The binder covers a mostly helical surface of the regulatory protein RecX from an unclassified Oleiphilus. This surface is rich in arginine and lysine, interspersed with glutamine, glutamate and a few hydrophobic side chains. The binder is a helical minibinder of 84 residues.

Target sequence: MEESEDKTLVTDLKSKALDLLSRRDHSVHELSEKLRRHAPDVDPRLLDEITTQLIELGYLSEQRYVDMLIRSRSAKGQGPARVRQELQLQRVDSELVSLSFEACDIDWFELARQVRERRFGLDDPGDDQKLRAKQQRFLYSRGFSSDQIHYAMQPSED

Starting binder sequence: MTLEERFEALVSDENDSADEPEAGLDVIEWAHREGRPDLLRRLAEAIRRDPRKRRAFVAAAREGLDDVFENFRDQTRAFLSDLA

The two are predicted to dock like this:
């Protein structure tokens, strides 16, 4: 009886997991939480077995998840600190995250400049300290570093 | 500026939160992330002090909900709805 119920639960959880993964990549943590929400009484060890098997089969890849997230969030104008924070919340291994940022070809300095221009326009705030501070706070909120913000605040050349 | 410093500036200042909705969203997200309903209550009280600014903040902040971390987006949406 318990073995039959476990086989039914495993089949249901694997079907749910494959459905979620067909829509986009996930971290192990994120997938596990969604499966737990789907089956709140599930043994956590069963979730570990399922996710391990999905990794071995190539359906679940944290490398693909990180690459997807960096691309998706930078396209939305988020800076590296915010992307790293999201990856940390999803409990992706910090070494994997660091290596992925090293390998990506995003110019974060130029992205910060483009994000500022989209939000505030091309006009230089000049010596208006309140406007400069407002734009800097915005860029910090988007996850850019002090150096990237400094670059983004530089006057444009024609 | 730390998120705690941003929070205190937001609750104690006459600054137009509707003009910088990103800072408010960051603080709301942070308070949910830290499990701090006391900070959320103080922030709501501060925003409600000026009903015109409250309405403007809610409208502007709703446009930024997509940028809130997914884990806290529903809670943030609910907070904004209670302010409205």
């Amino acid at each position: 009886m318990e073995e039959s119920e476990d086989k039914t639960l495993v089949t249901d959880l694997k079907s749910k997991a494959l459905d979620l993964l067909s829509r986009r990549d996930h971290s192990v943590h994120e997938l596990s939480e969604k499966l737990r929400r789907h089956a709140p009484d599930v043994d956590p060890r069963l979730l570990d077995e399922i996710t391990t098997q999905l990794i071995e089969l190539g359906y679940l890849s944290e490398q693909r998840y990180v690459d997807m997230l960096i691309r998706s969030r930078s396209a939305k104008g988020q800076g590296p600190a915010r992307v790293r924070q999201e990856l940390q919340l999803q409990r992706v291994d910090s070494e994997l995250v660091s290596l992925s940022f090293e390998a990506c070809d995003i110019d974060w300095f130029e992205l910060a400049r483009q994000v500022r221009e989209r939000r505030f326009g091309l006009d230089d705030p000049g010596d208006d300290q309140k406007l400069r501070a407002k734009q800097q706070r915005f860029l910090y909120s988007r996850g850019f570093s002090s150096d990237q913000i400094h670059y983004a605040m530089q006057p444009s050349e024609d | 500026m730390t998120l705690e410093e941003r929070f205190e500036a937001l609750v104690s200042d006459e600054n137009d939160s509707a003009d910088e909705p990103e800072a408010g969203l960051d603080v709301i997200e942070w308070a949910h992330r830290e499990g701090r309903p006391d900070l959320l209550r103080r922030l709501a009280e501060a925003i409600r002090r000026d009903p015109r600014k409250r309405r403007a903040f809610v409208a502007a902040a709703r446009e930024g909900l997509d940028d809130v971390f997914e884990n806290f987006r529903d809670q943030t949406r609910a907070f904004l709805s209670d302010l409205a």

All structures and effects on binding described here are predicted, not measured. Each trial edits the best design so far, called the current lead, and is compared with it.

## Trial 1: D26F

D26F, in the binder's second helix, is predicted to improve binding. Asp26 only grazes target Arg82 and Ser141, whereas phenylalanine packs against both, suggesting that the ring fills space the short acid leaves open. Elsewhere, binder Asp67 gains a backbone hydrogen bond to target Gln78, although binder Arg6 and Arg33 approach the like charges of target Arg137 and Arg82, respectively. The variant becomes the current lead.

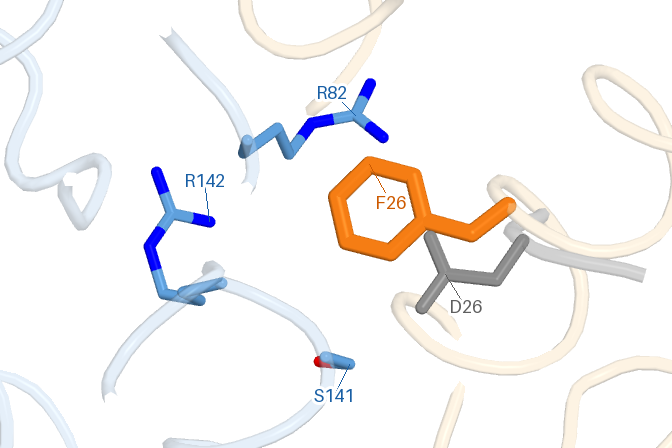
D26F with target Arg82, Ser141 and Arg142, showing the old side chain in gray, the new one in orange and target residues in blue. The close-ups each come from a single predicted structure, whose polar contacts are dashed; some don't hold up in repeat predictions, and the text doesn't count them.

## Trial 2: E29D

E29D, about a turn further along the same helix, scores far below the current lead. Glu29 forms a salt bridge with target Arg82, but the aspartate variant cannot be placed reliably on the target. Aspartate keeps the charge and is one methylene shorter, so reach probably matters here. Glu29 stays.

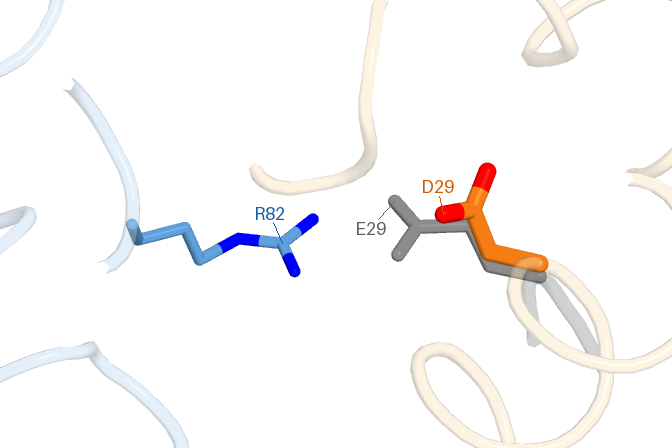
E29D beside target Arg82, with the variant laid onto the earlier design's pose.

## Trial 3: E20Y

The loop edit E20Y is computed to be strongly unfavorable and is dropped. Glu20 lies against target Lys134 and forms a salt bridge with target Arg137. Tyrosine makes no lasting contact, and the binder shifts position. The acid appears to anchor this loop in a way that a neutral ring cannot.

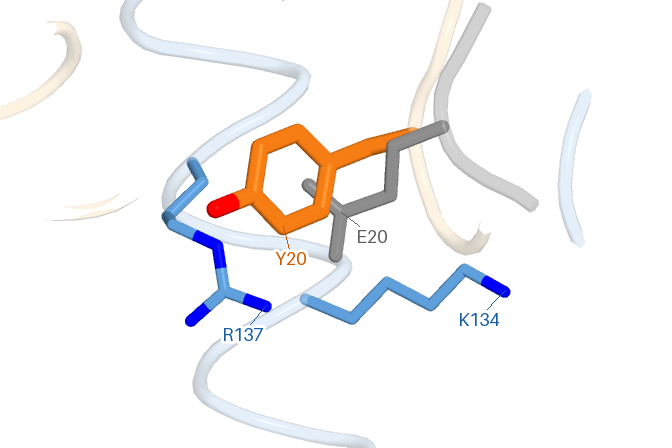
E20Y with target Lys134 and Arg137.

## Trial 4: D66I

In the binder's fourth helix, D66I is predicted to impair binding severely. Asp66 makes a backbone hydrogen bond with target Lys76, while isoleucine leaves the binding geometry uncertain. A backbone contact alone does not explain this, but a branched hydrophobic residue may disturb the local shape or suit the basic surroundings less well. Asp66 is retained.

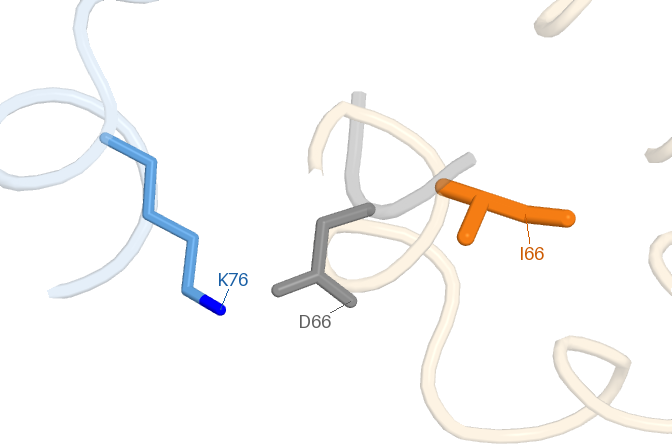
D66I with target Lys76.

## Trial 5: E29R

E29R scores far below the current lead and is set aside. The edit turns the acidic partner of target Arg82 into another positive side chain, and no dependable model of the complex results. Repulsion in place of a salt bridge is a plausible contributor.

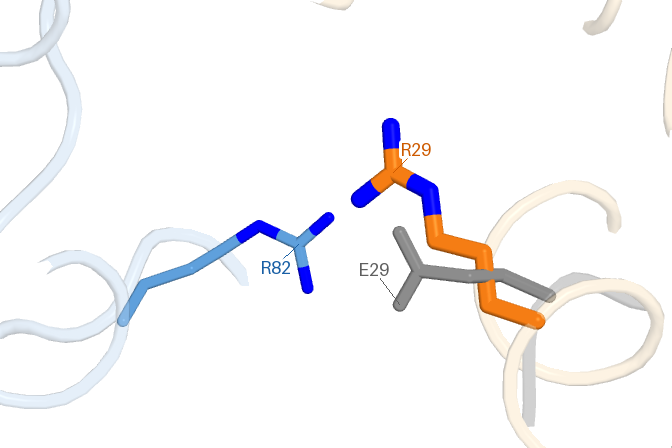
E29R near target Arg82, with the variant superimposed on the earlier design's pose.

## Trial 6: E29T

E29T is computed to be highly unfavorable, so glutamate remains. With threonine replacing the side chain that pairs with target Arg82, the binder's placement becomes unclear. Threonine is short, neutral and less suited to a helix, and its polarity seems no substitute for a long acid.

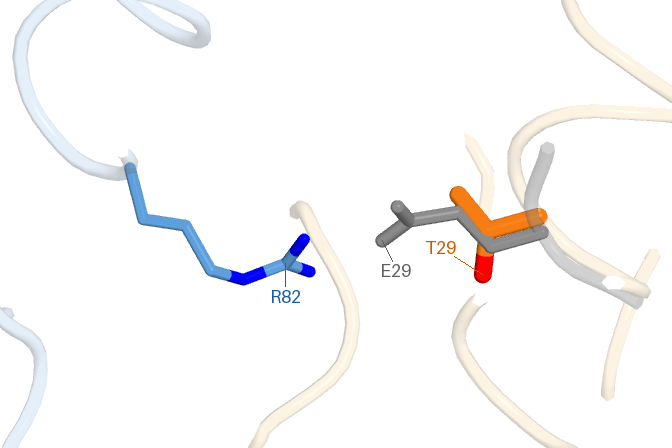
E29T and target Arg82, with the variant placed in the earlier design's pose.

## Trial 7: F69D

F69D, in the loop after the fourth helix, is predicted to impair binding greatly and is rejected. Phe69 rests on target Arg82, Gln85, Glu86 and Leu89, whereas the variant has no well-defined docking position. Aspartate removes a broad nonpolar face and may put negative charge near target Glu86, either of which could be costly.

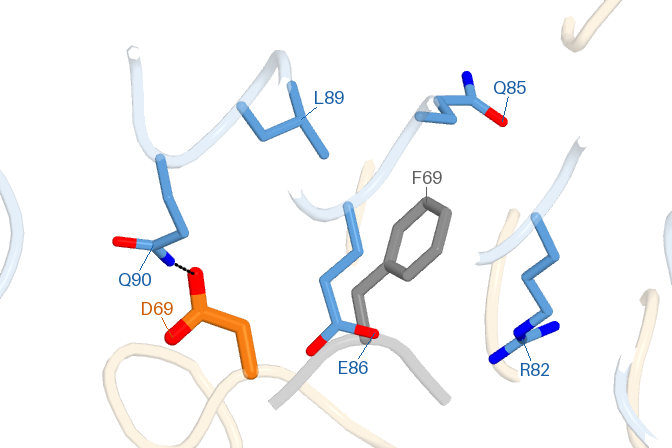
F69D with target Arg82, Gln85, Glu86, Leu89 and Gln90.

## Trial 8: V68Y

The neighboring edit V68Y scores far below the current lead. Val68 only brushes target Arg82, yet with tyrosine the complex cannot be modelled with confidence. So light a contact does not account for the loss, though there may be too little room for a large ring. Valine is kept.

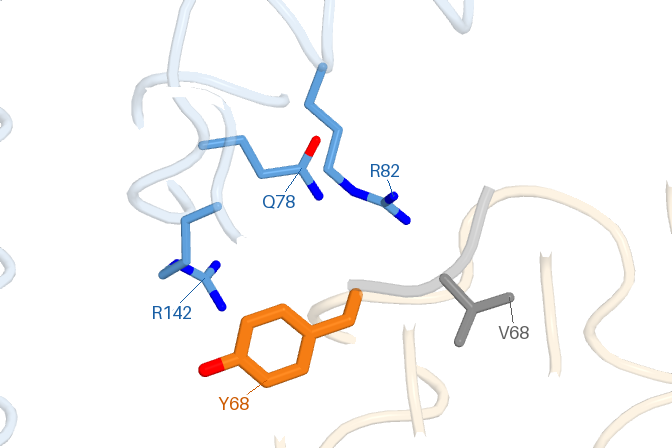
V68Y with target Gln78, Arg82 and Arg142, the variant laid onto the earlier design's pose.

## Trial 9: L3P

L3P, at the start of the first helix, is computed to be favorable. Neither leucine nor proline contacts the target consistently, so the effect is probably indirect. Proline is often tolerated in a helix's first turn and may reposition this end of the chain. Binder Met1 now packs against target Arg137 and Tyr140, and binder Ala9 against Arg137, while binder Arg6 no longer sits close to that arginine's positive charge.

In exchange, binder Asp19 loses its salt bridge with target Lys134, and binder Arg33 its packing against target Leu89. L3P joins D26F in the current lead.

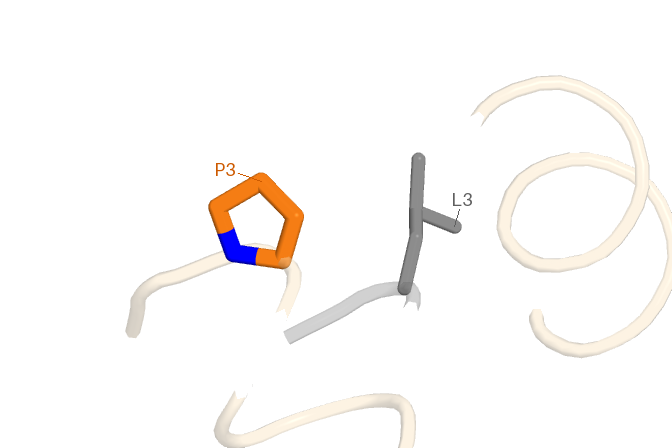
L3P, with no target residue close enough to be drawn.

## Trial 10: D19P

The loop edit D19P scores far below the current lead and is not adopted. Asp19 makes a backbone hydrogen bond with target Lys134, whereas proline has no persistent contact. Binder Ala9 also leaves target Arg137, although binder Arg33 regains target Leu89. Proline restricts the backbone and lacks an amide hydrogen, which may conflict with how the loop sits in this particular design.

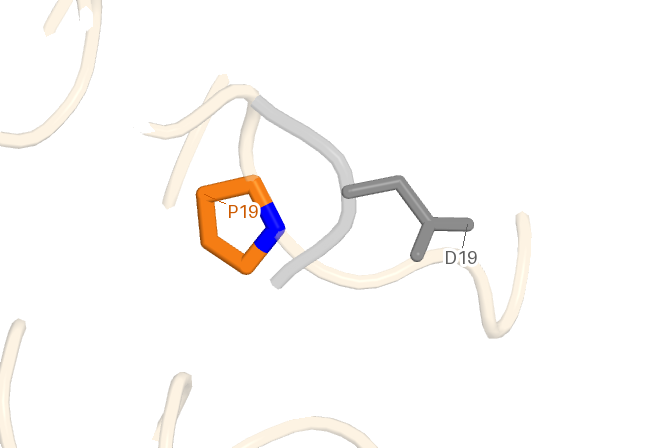
D19P, with the old binder laid onto the new pose and no target residue near enough to show.

## Trial 11: E70N

E70N is predicted to impair binding sharply, so this loop keeps its acid. Glu70 lies near the like charge of target Glu30. Asparagine removes that apparent conflict but only skims target Arg24, Glu30, Arg73 and Glu86. Binder Asp67 gains a backbone hydrogen bond to target Gln78, but binder Met1 loses target Tyr140, and the binder's own Arg73 approaches target Arg73. Glu70 pairs with target Arg24 in the starting design, so its attraction to nearby arginines may outweigh the repulsion.

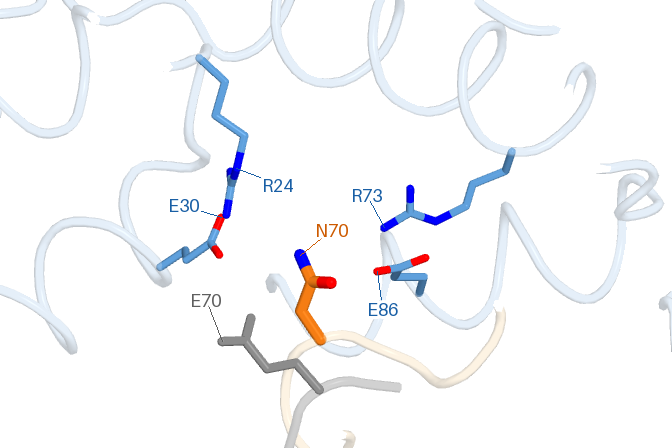
E70N with target Arg24, Glu30, Arg73 and Glu86.

## Trial 12: F69I

F69I is computed to be unfavorable and is discarded. Isoleucine preserves packing with target Glu86 and Leu89 but gives up the ring's contacts with target Arg82 and Gln85. New contacts elsewhere, including binder Phe26 with target Arg142 and binder Arg33 with target Gln85, do not compensate. The penalty is milder than for aspartate, suggesting that a smaller hydrophobic residue does part of the ring's job.

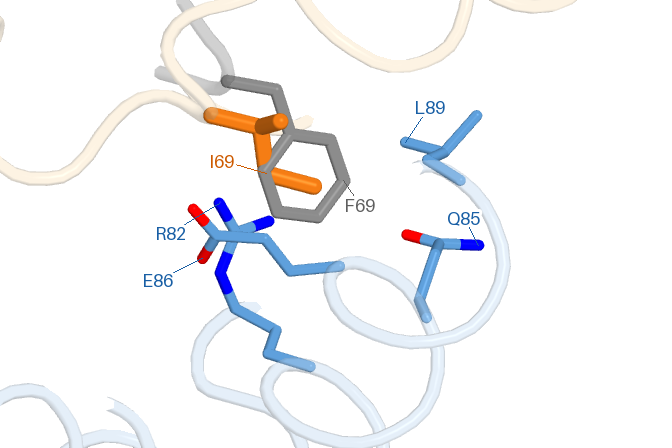
F69I with target Arg82, Gln85, Glu86 and Leu89.

## Trial 13: F72V

Further along the loop, F72V scores far below the current lead. Phe72 has only marginal contact with target Leu89, yet the valine variant finds no reliable placement. Direct contacts do not explain this, and the ring may instead support the binder's own loop. Phe72 stays.

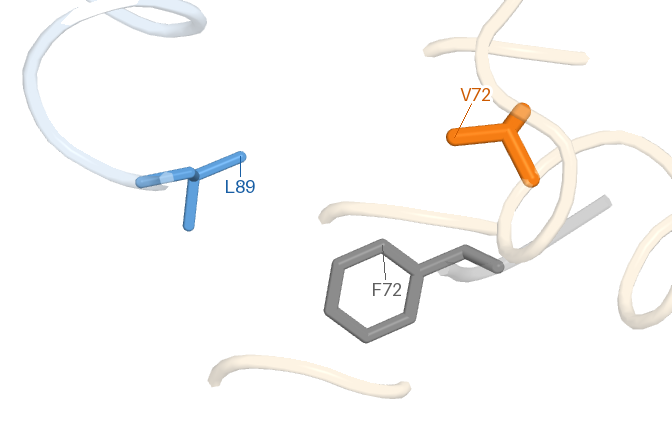
F72V near target Leu89, with the variant superimposed on the earlier design's pose.

## Trial 14: F72Y

F72Y scores about level with the current lead, which is unchanged. Tyrosine touches target Leu89 as lightly as phenylalanine does. Taken with the valine result, this suggests that aromatic bulk matters here and that an added hydroxyl makes little difference.

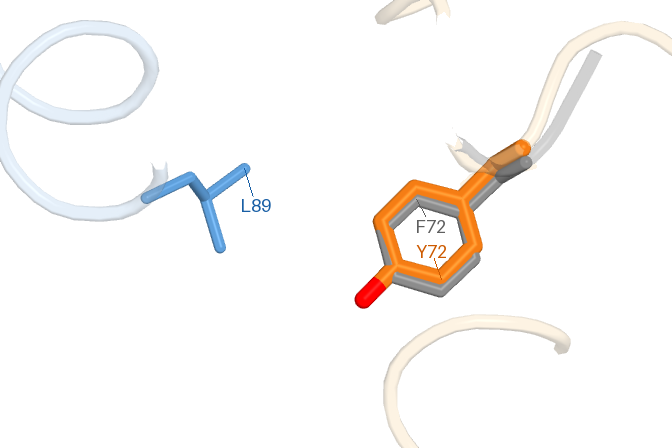
F72Y with target Leu89.

## Trial 15: R6L

R6L, in the first helix, is predicted to improve binding. Arg6 packs against target Tyr140, while leucine covers both that ring and target Arg137. A neutral hydrophobic side chain can probably settle against the target arginine more easily than another positive one. Binder Phe26 also gains packing with target Tyr140, and binder Asp19 loses its backbone hydrogen bond to target Lys134. R6L is carried forward.

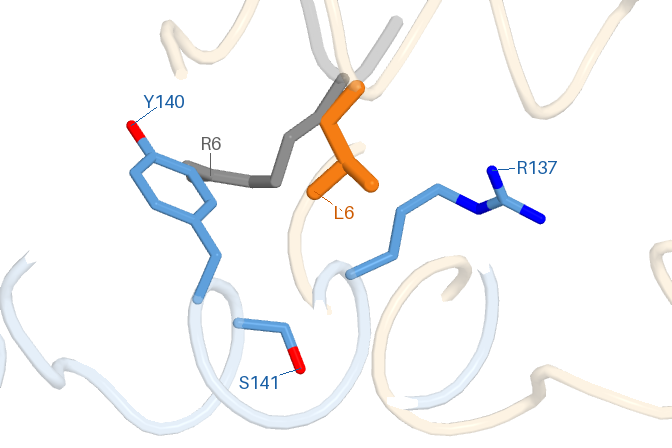
R6L with target Arg137, Tyr140 and Ser141.

## Trial 16: N15E

The loop edit N15E is computed to be roughly neutral and is not kept. Asn15 forms a hydrogen bond with target Arg137, whereas glutamate merely grazes target Lys130. The hydrogen bond seems dispensable, and an extra acid without a close partner brings no evident benefit.

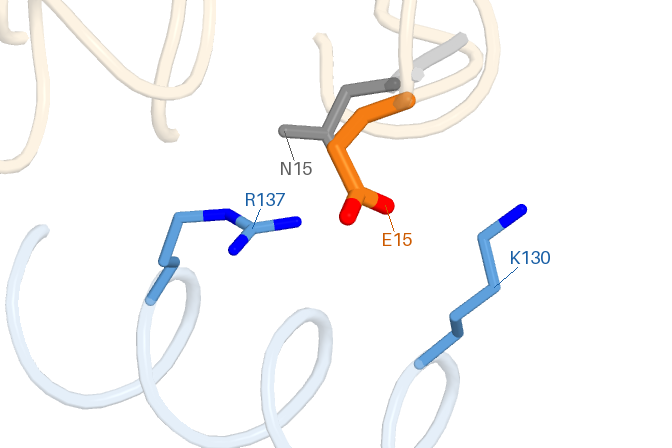
N15E with target Lys130 and Arg137.

## Trial 17: E29L

E29L is predicted to impair binding heavily and is rejected. Leucine cannot reproduce glutamate's salt bridge with target Arg82, and the modelled complex becomes uncertain. Because leucine suits helices well, the result points to the lost charge pair more than to a weakened helix.

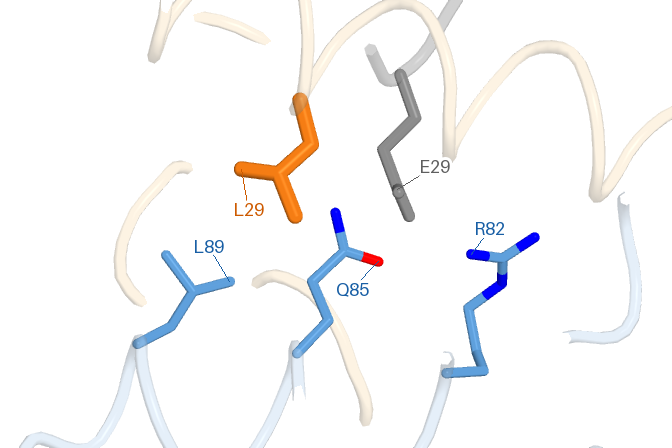
E29L with target Arg82, Gln85 and Leu89.

## Trial 18: D19P

D19P, now made in a design containing Leu6, scores about the same as the current lead. Here Asp19 has a backbone hydrogen bond with target Arg119 and a salt bridge with target Lys134. Proline keeps neither, and binder Ala9 again loses target Arg137. These losses do not explain the neutral result, but the contrast with trial 10 suggests that R6L makes the design less dependent on this position. Asp19 is retained.

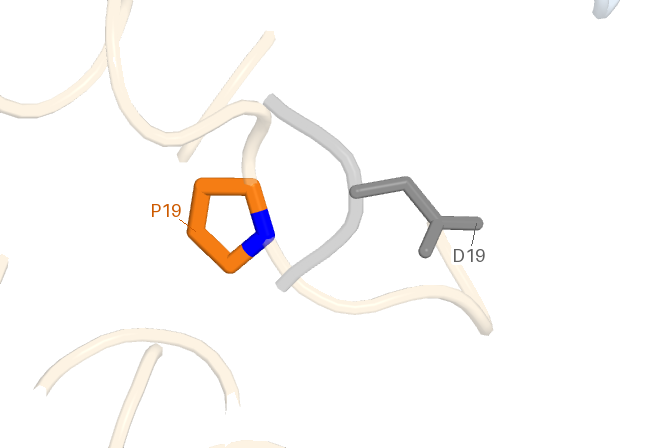
D19P, with the old binder superimposed on the new pose and no target residue close enough to be drawn.

## The resulting design

The best design overall is L3P+R6L+D26F. It scores far above the starting binder, and its interface is predicted with confidence.

Final binder sequence: MTPEELFEALVSDENDSADEPEAGLFVIEWAHREGRPDLLRRLAEAIRRDPRKRRAFVAAAREGLDDVFENFRDQTRAFLSDLA

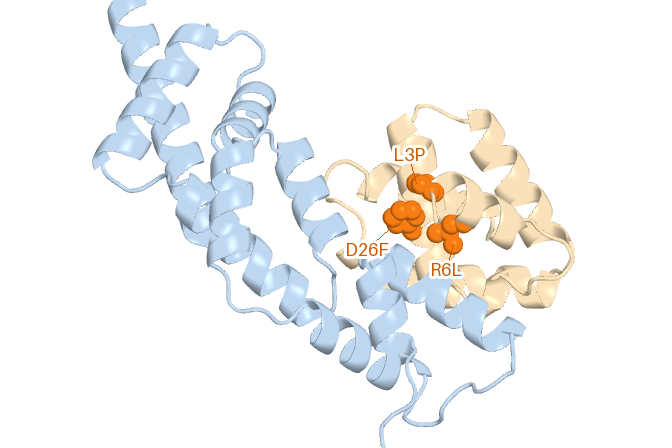
The whole final complex, with the target in pale blue, the binder in pale orange and the side chains changed by L3P+R6L+D26F as orange spheres.

The predictions favor acidic side chains placed to reach the target's basic residues. Binder Glu29 pairs with target Arg82 and tolerates none of the replacements tried, even aspartate. Glutamate is also preferred at binder position 20, facing target Arg137, and at position 70, facing target Arg24. Binder Glu22 pairs with target Arg119, and binder Asp67 with target Lys76 and Arg142, although neither position is tested by an edit.

Alongside these charge pairs, the predictions favor hydrophobic packing. Binder Leu6 and Phe26 together cover target Arg137, Tyr140 and Ser141, while the ring of binder Phe69 spans the patch from target Arg82 to Leu89. In the binder, Pro3, Asp66, a compact Val68 and an aromatic residue at position 72 appear to support this arrangement. Position 15 accepts glutamate, and position 19 accepts proline only in the design containing Leu6.

The changes to avoid, according to these predictions, are shortening, neutralizing or reversing the key acids, replacing the rings at binder positions 69 and 72 with smaller side chains, and putting a bulky ring at binder position 68.